# A helical minibinder against a polyketide cyclase/dehydrase

The starting design is a 77-residue, three-helix minibinder that lays its third helix along a polyketide cyclase/dehydrase, with the other two helices touching the target on either side.

Target sequence: MTIPRSRHLSVVIAASPDAVYRFAADPDNLPRWATGLAAGIRRRGDLIIADSPMGEVTVLFAPRNAFGILDHDVTLPDGTVVGNPLRVIAHPDGAEVVFTVRQRDLTDSQFDADCAAVQRDLESLRDAVTGAS

Starting binder sequence: DEALEVARESVKEAREYLDRYEKENKDASKKNKDRVKRGRKRLDRFEEQLEAAGDFFFVLARLLFRYIASMKKALSQ

In silico complex, binder last:
């Protein structure tokens, strides 16, 4: 029996925590760094709606806040909700973004692949915020 | 690529799971029969994109793995 794991992935960004937070919290920027969720997004109030090969997914972020919290729930087409903790914290060289991946029912190989995908998204976020392209 | 191989293996295992489920559950509910049909179609679409995947593959794998887990859980009820 393998105990399900969590992994905290991070990137340091040479920008203020507030700048990083505002960029990542803006749904219009989501395709710029989380490209696999959508060829584009739609919005219905606070709900983000995207089409995927698996069907329609929705993303709901925690309310805008001053604590760097960008936790969000992704709802899959079958109604399953996947929670994704995401935090923007201060760092001596700017800001640090921390994304938590939970293994849940994934195999170890699937979990490692999921973590690699998240790390790529974090690097894209850094590049988008800093203007690298 | 290790992540690509994991995704290919995941699709193959999921198809085998659906095939076994269908053979062993001929009296399955309409809901579960529909899940099997939708599951096969979604796996086919993902595999097609996997073959073409290039730069966006890694983000798609996140959705695939979670969909497979959710589908198996629903069918095992």
């Amino acid at each position: 029996m393998t105990i399900p794991r969590s992994r905290h992935l991070s990137v340091v960004i040479a920008a203020s925590p507030d700048a990083v937070y505002r960029f990542a919290a803006d749904p219009d920027n989501l395709p710029r760094w989380a490209t696999g969720l959508a060829a584009g997004i739609r919005r219905r109030g606070d709900l983000i709606i995207a089409d995927s090969p698996m069907g329609e997914v929705t993303v709901l972020f925690a309310p805008r806040n001053a604590f760097g919290i960008l936790d969000h729930d992704v709802t899959l087409p079958d109604g399953t909700v996947v929670g994704n903790p995401l935090r923007v914290i201060a760092h001596p060289d700017g800001a640090e973004v921390v994304f938590t991946v939970r293994q849940r029912d994934l195999t170890d190989s699937q979990f490692d692949a999921d973590c690699a995908a998240v790390q790529r998204d974090l690097e894209s976020l850094r590049d988008a915020v800093t203007g690298a392209s | 690529d290790e992540a690509l191989e994991v995704a290919r293996e995941s699709v193959k295992e999921a198809r085998e799971y659906l095939d076994r489920y269908e053979k062993e559950n001929k009296d399955a509910s309409k809901k579960n029969k529909d899940r099997v049909k939708r599951g096969r179609k979604r796996l086919d679409r993902f595999e097609e994109q996997l073959e073409a995947a290039g730069d966006f593959f890694f983000v798609l794998a996140r959705l695939l793995f979670r969909y497979i887990a959710s589908m198996k859980k629903a069918l095992s009820q």

Helix 1 meets the target's Ser109 and Gln110, while helix 2 rests against the target loop carrying Pro53 and Met54. Helix 3 begins near the target's Thr35 and Arg120, and its Arg62 and Arg66 both form salt bridges with the target's Asp114. All structures and binding changes here are computed predictions, not measurements. Each variant is made from the current lead, initially the starting design, and compared with it.

## Around the target's Met54 loop

The first variant combines p.Tyr67Phe and p.Lys73Leu in helix 3, where Tyr67 rests on the target's Met54 and Lys73 grazes its Asp105. We'd expect binding to be weaker than the current lead's. No reliable bound arrangement emerges, so there are no new contacts to inspect, and the pair alone cannot tell us which mutation matters.

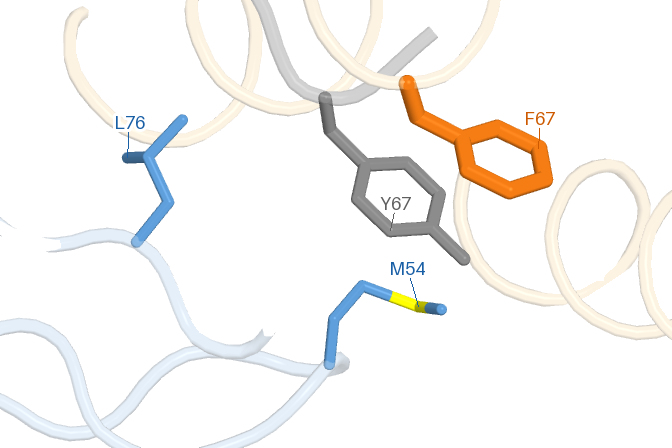
The p.Tyr67Phe site is shown with target Met54 and Leu76, with the old side chain gray, the new one orange and target residues blue. These views use one predicted model apiece and draw its polar contacts as dashes; the text goes by what most predictions agree on, which may be fewer bonds.

Next come p.Phe46Tyr in helix 2 and p.Leu64Lys in helix 3. Phe46 lies against the target's Met54, which Leu64 only brushes. The predicted verdict is an impaired binder, with no dependable placement on the target. Both mutations add polarity near a methionine, which may disturb a hydrophobic patch.

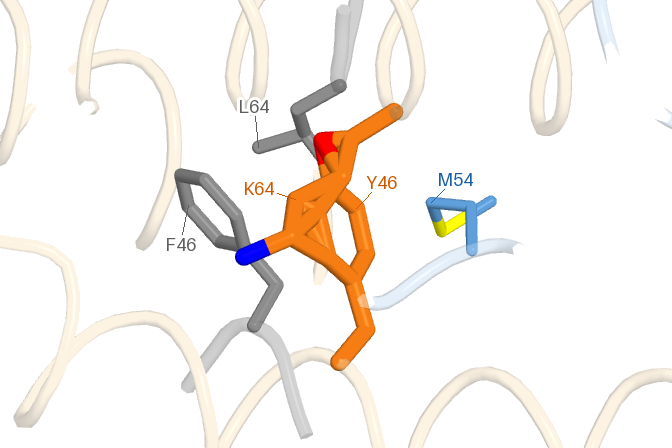
Mutations p.Phe46Tyr and p.Leu64Lys are shown with target Met54.

Taken alone, p.Tyr67Phe removes just the hydroxyl from the ring that touches the target's Met54. Engagement with the target likely fades. The complex again cannot be modelled with confidence, even with the binder's Lys73 intact. The hydroxyl seems to matter, although the starting contacts show no target partner for it.

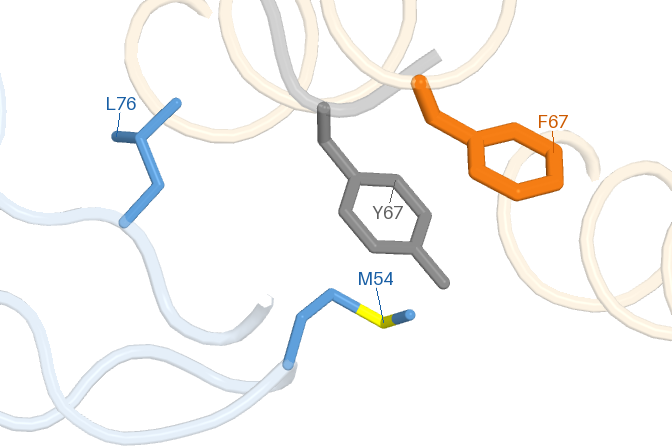
The single mutation p.Tyr67Phe appears beside target Met54 and Leu76.

In helix 2, p.Arg42Lys and p.Phe46Met replace two residues that lean on the target's Met54, with Arg42 also hydrogen bonding to its backbone. After these mutations, the binder is predicted to hold on about as tightly as the current lead does. The new residues keep those contacts, and the binder's Arg62 adds one with target Phe99. Another charged donor and another hydrophobic side chain apparently suffice, but the pair is not carried forward.

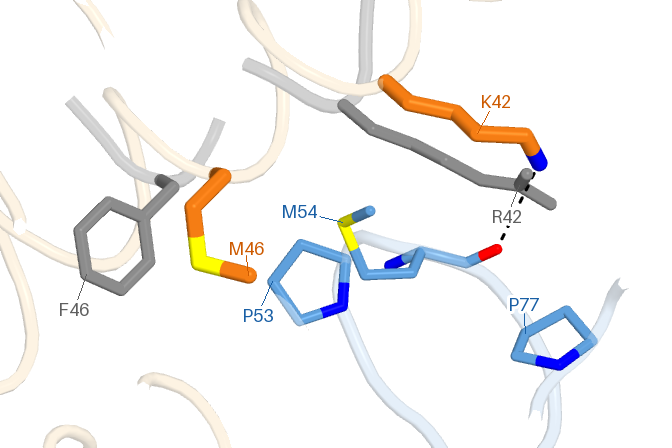
Mutations p.Arg42Lys and p.Phe46Met appear with target Pro53, Met54 and Pro77.

Pairing p.Arg42Lys with p.Tyr67Leu alters contacts to the target's Met54 from two helices. Computed binding deteriorates versus the current lead, and the binder finds no convincing position. Since lysine was tolerated in the previous pair, suspicion falls on the loss of tyrosine.

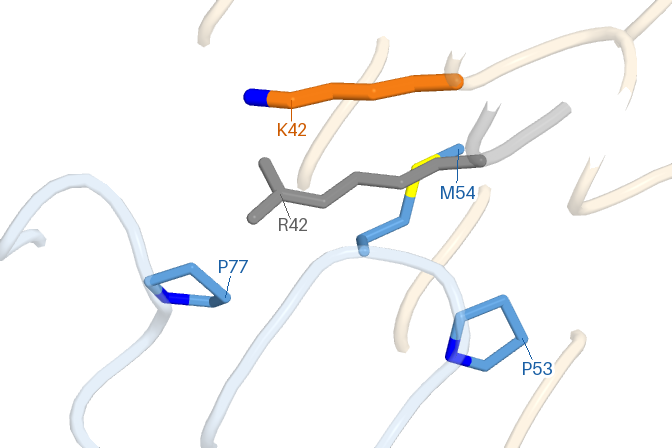
The p.Arg42Lys site is shown with target Pro53, Met54 and Pro77.

## Near the target's Thr35 and Arg120

The mutations p.Arg45Lys and p.Phe58Tyr affect separate patches. Arg45 touches the target's Pro53 and hydrogen bonds to its backbone, while Phe58, early in helix 3, lies on target Ala117 and Arg120. With both in place, the target should be engaged about as well as by the current lead, according to the prediction. Lys45 keeps the packing without the hydrogen bond, suggesting that bond is dispensable, and Tyr58 touches the same residues as phenylalanine. Neither mutation is kept.

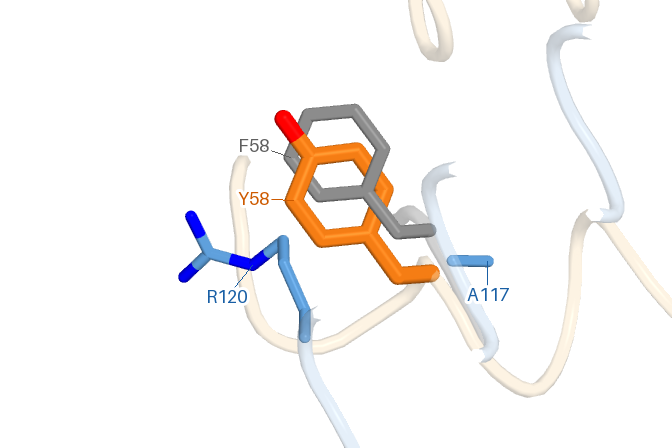
The p.Phe58Tyr site is shown with target Ala117 and Arg120.

With p.Phe58Ser, the ring lying on the target's Ala117 and Arg120 gives way to a small polar group. We'd expect binding to be far stronger than the current lead's. Ser58 still touches Ala117 and now hydrogen bonds to target Thr35 and Asp121, while the binder's Ala3 reaches target Ala113. A hydroxyl close to the backbone probably satisfies polar partners that neither aromatic residue can. This variant becomes the current lead.

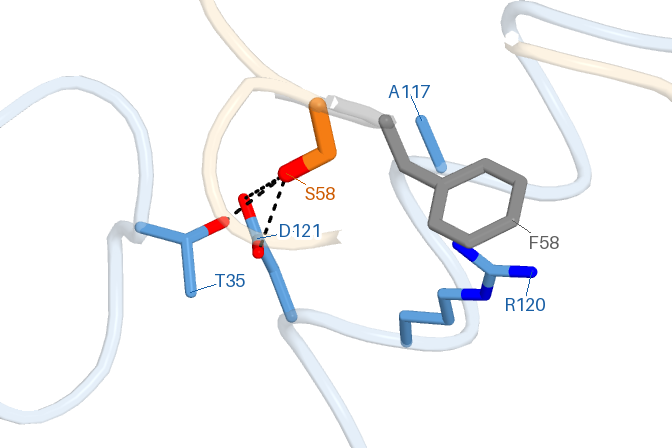
Mutation p.Phe58Ser appears among target Thr35, Ala117, Arg120 and Asp121.

The next variant carries p.Gln49Lys and p.Phe56Lys. Gln49 in helix 2 contacts the target's Pro53, and Phe56, in the loop before helix 3, skims its Thr35 and Gly36. The predicted verdict is an improved binder. Lys49 stays on Pro53, while Lys56 settles against Thr35 and makes a main-chain hydrogen bond with Gly36. The backbones of binder Asp55 and Ser58 also pick up bonds to target Arg120 and Thr35, respectively. Closer seating of the loop may explain the gain, though neither mutation is tested alone. Both join the current lead.

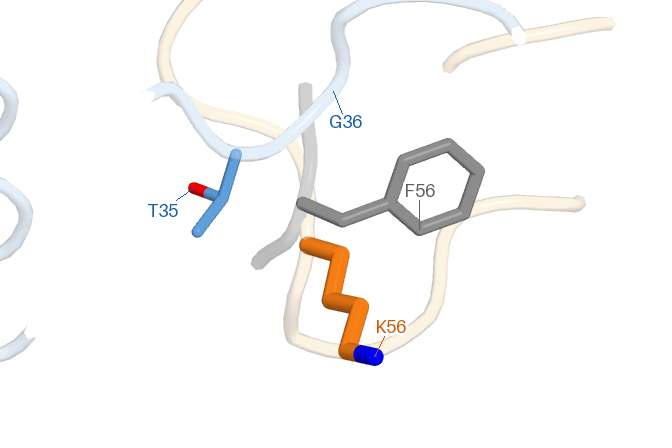
The p.Phe56Lys site is shown with target Thr35 and Gly36.

Two contacts with the target's Arg120 are involved in p.Asp1Ala and p.Phe57Tyr: a salt bridge from the binder's N-terminal residue and packing from the start of helix 3. Engagement likely remains steady. Tyr57 preserves the packing and Ala1 makes no lasting contact, so the salt bridge seems to contribute little, unless tyrosine compensates. The current lead is unchanged.

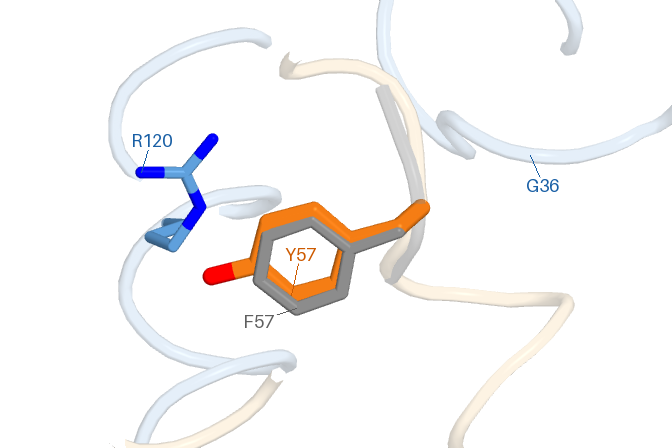
The p.Phe57Tyr site is shown with target Gly36 and Arg120.

## Along helix 3 and its flanks

In helix 3, p.Val59Ile comes with p.Arg62Lys. Val59 nestles against the target loop from Ala34 to Leu37, with a main-chain bond to Thr35. Arg62 pairs with target Asp114 and lies against Phe99, Ala117 and Val118. After these mutations, the modelled binder holds on far more loosely than the current lead. Ile59 touches only Gly36 and Leu37, and Lys62 keeps the salt bridge but loses the three hydrophobic neighbours. Extra bulk may displace the loop, or lysine may lack arginine's reach and flat packing surface.

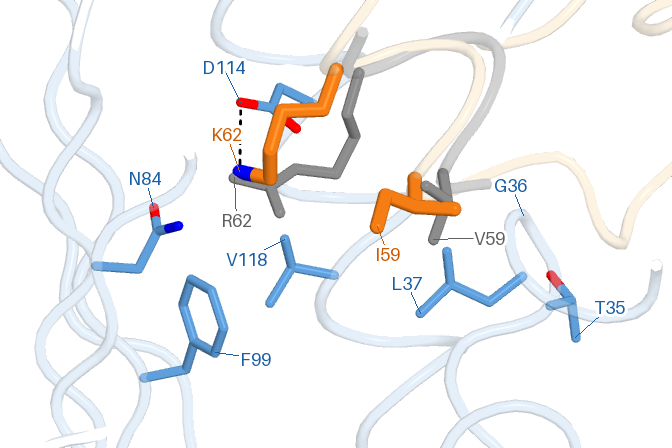
Mutations p.Arg62Lys and p.Val59Ile appear with target Thr35, Gly36, Leu37, Asn84, Phe99, Asp114 and Val118.

Further along, p.Tyr67Trp enlarges the ring resting on the target's Met54. Predicted binding deteriorates sharply versus the current lead. Trp67 keeps that contact and adds a hydrogen bond to target Asp78, but the binder's Arg42 stops packing against Met54, and its Asp1 and Ala3 lose contacts too. The indole may shift the whole binder. Together with the phenylalanine and leucine variants, this suggests a site suited to both tyrosine's size and its polar tip.

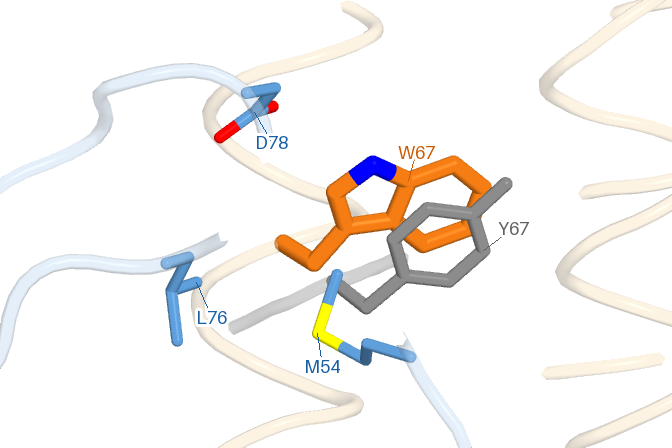
Mutation p.Tyr67Trp is shown with target Met54, Leu76 and Asp78.

At the binder's N-terminal end, p.Asp1Leu accompanies p.Val6Thr. Asp1 pairs with the target's Arg120, and Val6 sits against its Ser109, Gln110 and Ala113. With both in place, predicted engagement is far worse than the current lead's. Leu1 finds no stable partner and Thr6 keeps valine's neighbours, while binder Asp55, Phe57 and Ser58 each lose an interaction. Losing Asp1 was tolerated earlier, so polarity at position 6 is a plausible cause, but leucine cannot be excluded.

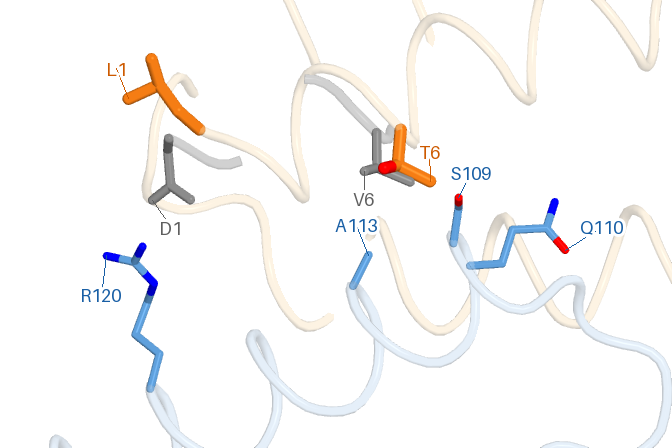
Mutations p.Val6Thr and p.Asp1Leu appear with target Ser109, Gln110, Ala113 and Arg120.

On helix 2, p.Arg42Met replaces the arginine that lies on the target's Met54 and bonds to its backbone. We'd expect binding to be much weaker than the current lead's. Met42 retains the packing, but its side chain cannot donate a hydrogen bond. Lysine kept that bond and was tolerated, so a positively charged donor appears important here.

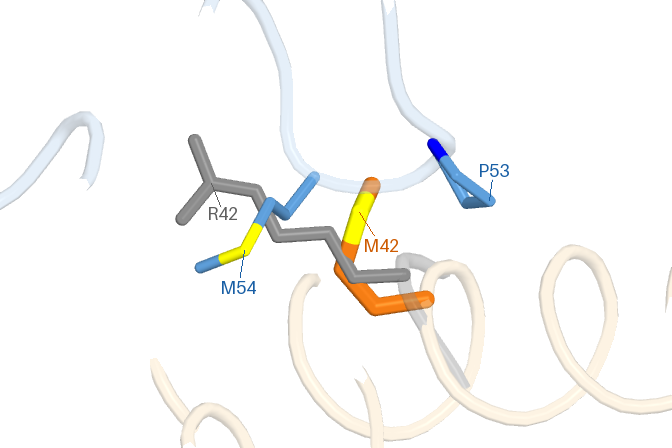
Mutation p.Arg42Met is shown with target Pro53 and Met54.

The single mutation p.Val59Met lengthens the side chain seated against target residues Ala34 to Leu37. The computed verdict is a severely impaired binder. Met59 touches only Gly36, and the main-chain bonds from binder positions 58 and 59 to target Thr35 disappear. As in the isoleucine variant, a residue larger than valine seems to hold the two backbones apart.

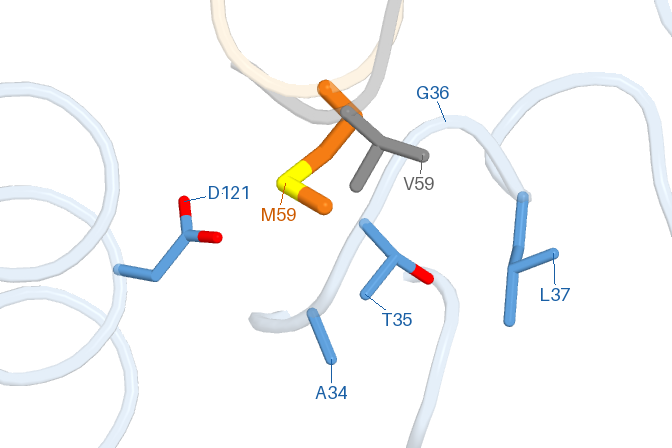
Mutation p.Val59Met appears with target Ala34, Thr35, Gly36, Leu37 and Asp121.

Midway along helix 3, p.Arg66Ser shortens a residue that touches the target's Val82 and forms a salt bridge with its Asp114. Engagement likely fades, and by a wide margin. Ser66 makes only glancing contact with target Leu76, Val82 and Arg104. It presumably lacks both the length to fill this space and the charge to complement the aspartate.

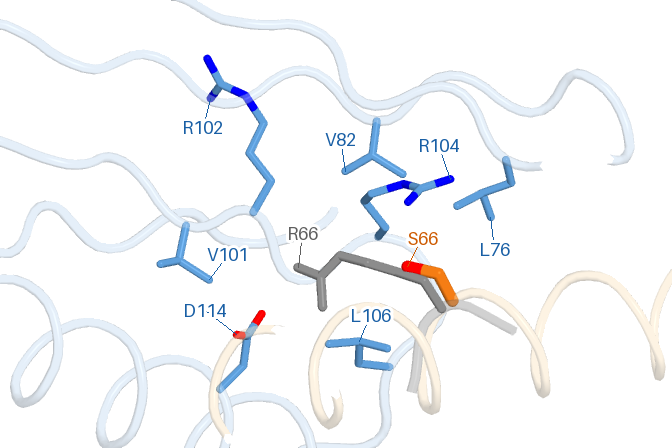
Mutation p.Arg66Ser is shown with target Leu76, Val82, Val101, Arg102, Arg104, Leu106 and Asp114.

## Helix 1 against the target helix

With p.Val6Gln, a longer polar side chain replaces the valine against the target's Ser109, Gln110 and Ala113. The binder is predicted to hold on much more loosely than the current lead. Both Gln6 and the binder's Ala3 lose contact with Ala113, and Asp1 loses its salt bridge to target Arg120. A compact nonpolar residue probably lets the helices lie together, which also fits the threonine variant.

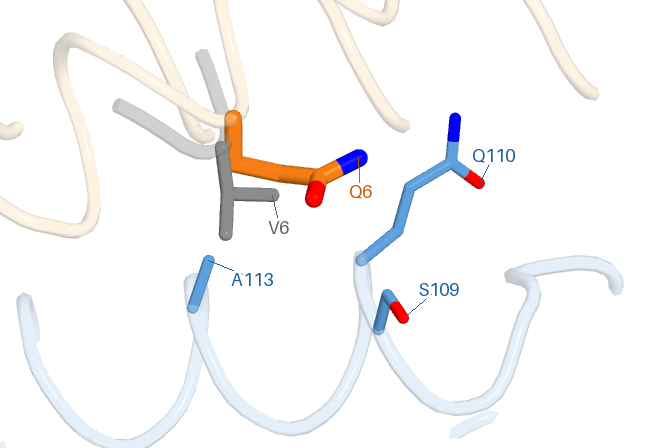
Mutation p.Val6Gln appears beside target Ser109, Gln110 and Ala113.

One turn earlier, p.Ala3Ile enlarges the methyl group touching the target's Ala113. Computed binding improves over the current lead. Ile3 reaches target Ala116 and Ala117 instead, and the binder's Ser58 gains another backbone hydrogen bond to target Thr35. The two small alanines likely leave room for a branched hydrophobic group to cover them. The mutation is kept.

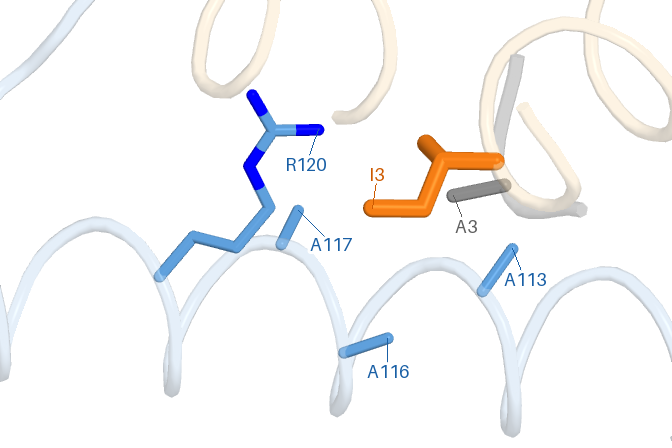
Mutation p.Ala3Ile is shown with target Ala113, Ala116, Ala117 and Arg120.

## The whole interface

The best design of the series carries p.Ala3Ile, p.Gln49Lys, p.Phe56Lys and p.Phe58Ser. Its interface is modelled confidently, and its predicted binding is far better than the starting design's.

Final binder sequence: DEILEVARESVKEAREYLDRYEKENKDASKKNKDRVKRGRKRLDRFEEKLEAAGDKFSVLARLLFRYIASMKKALSQ

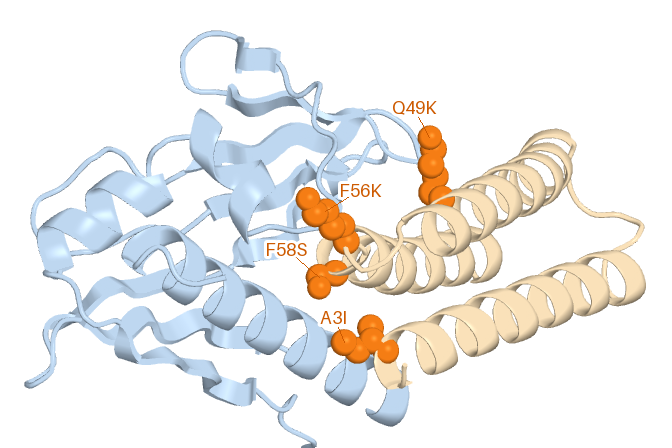
The final complex is shown with the target pale blue, the binder pale orange and the side chains that differ from the start as orange spheres.

The predictions favor a binder whose third helix starts close against the target's Thr35 loop. That means a small hydrogen-bonding serine at binder position 58 and valine at 59, with lysines at 49 and 56 favored as a pair. Arginines at 62 and 66 supply both packing and charge around the target's Asp114, although only Arg66 is tested alone. Around the target's Met54, the preference is for tyrosine at binder position 67 and a long, positively charged donor at 42. Helix 1 does best with nonpolar side chains, isoleucine at 3 and valine at 6.

The predictions disfavor aromatic bulk at binder position 58, larger residues at 59, polar residues at 6, loss of the charged side chain at 42 or 66, and even close analogues of tyrosine at 67. An added hydrogen bond, as with Trp67, does not appear to make up for a poorer fit across the interface.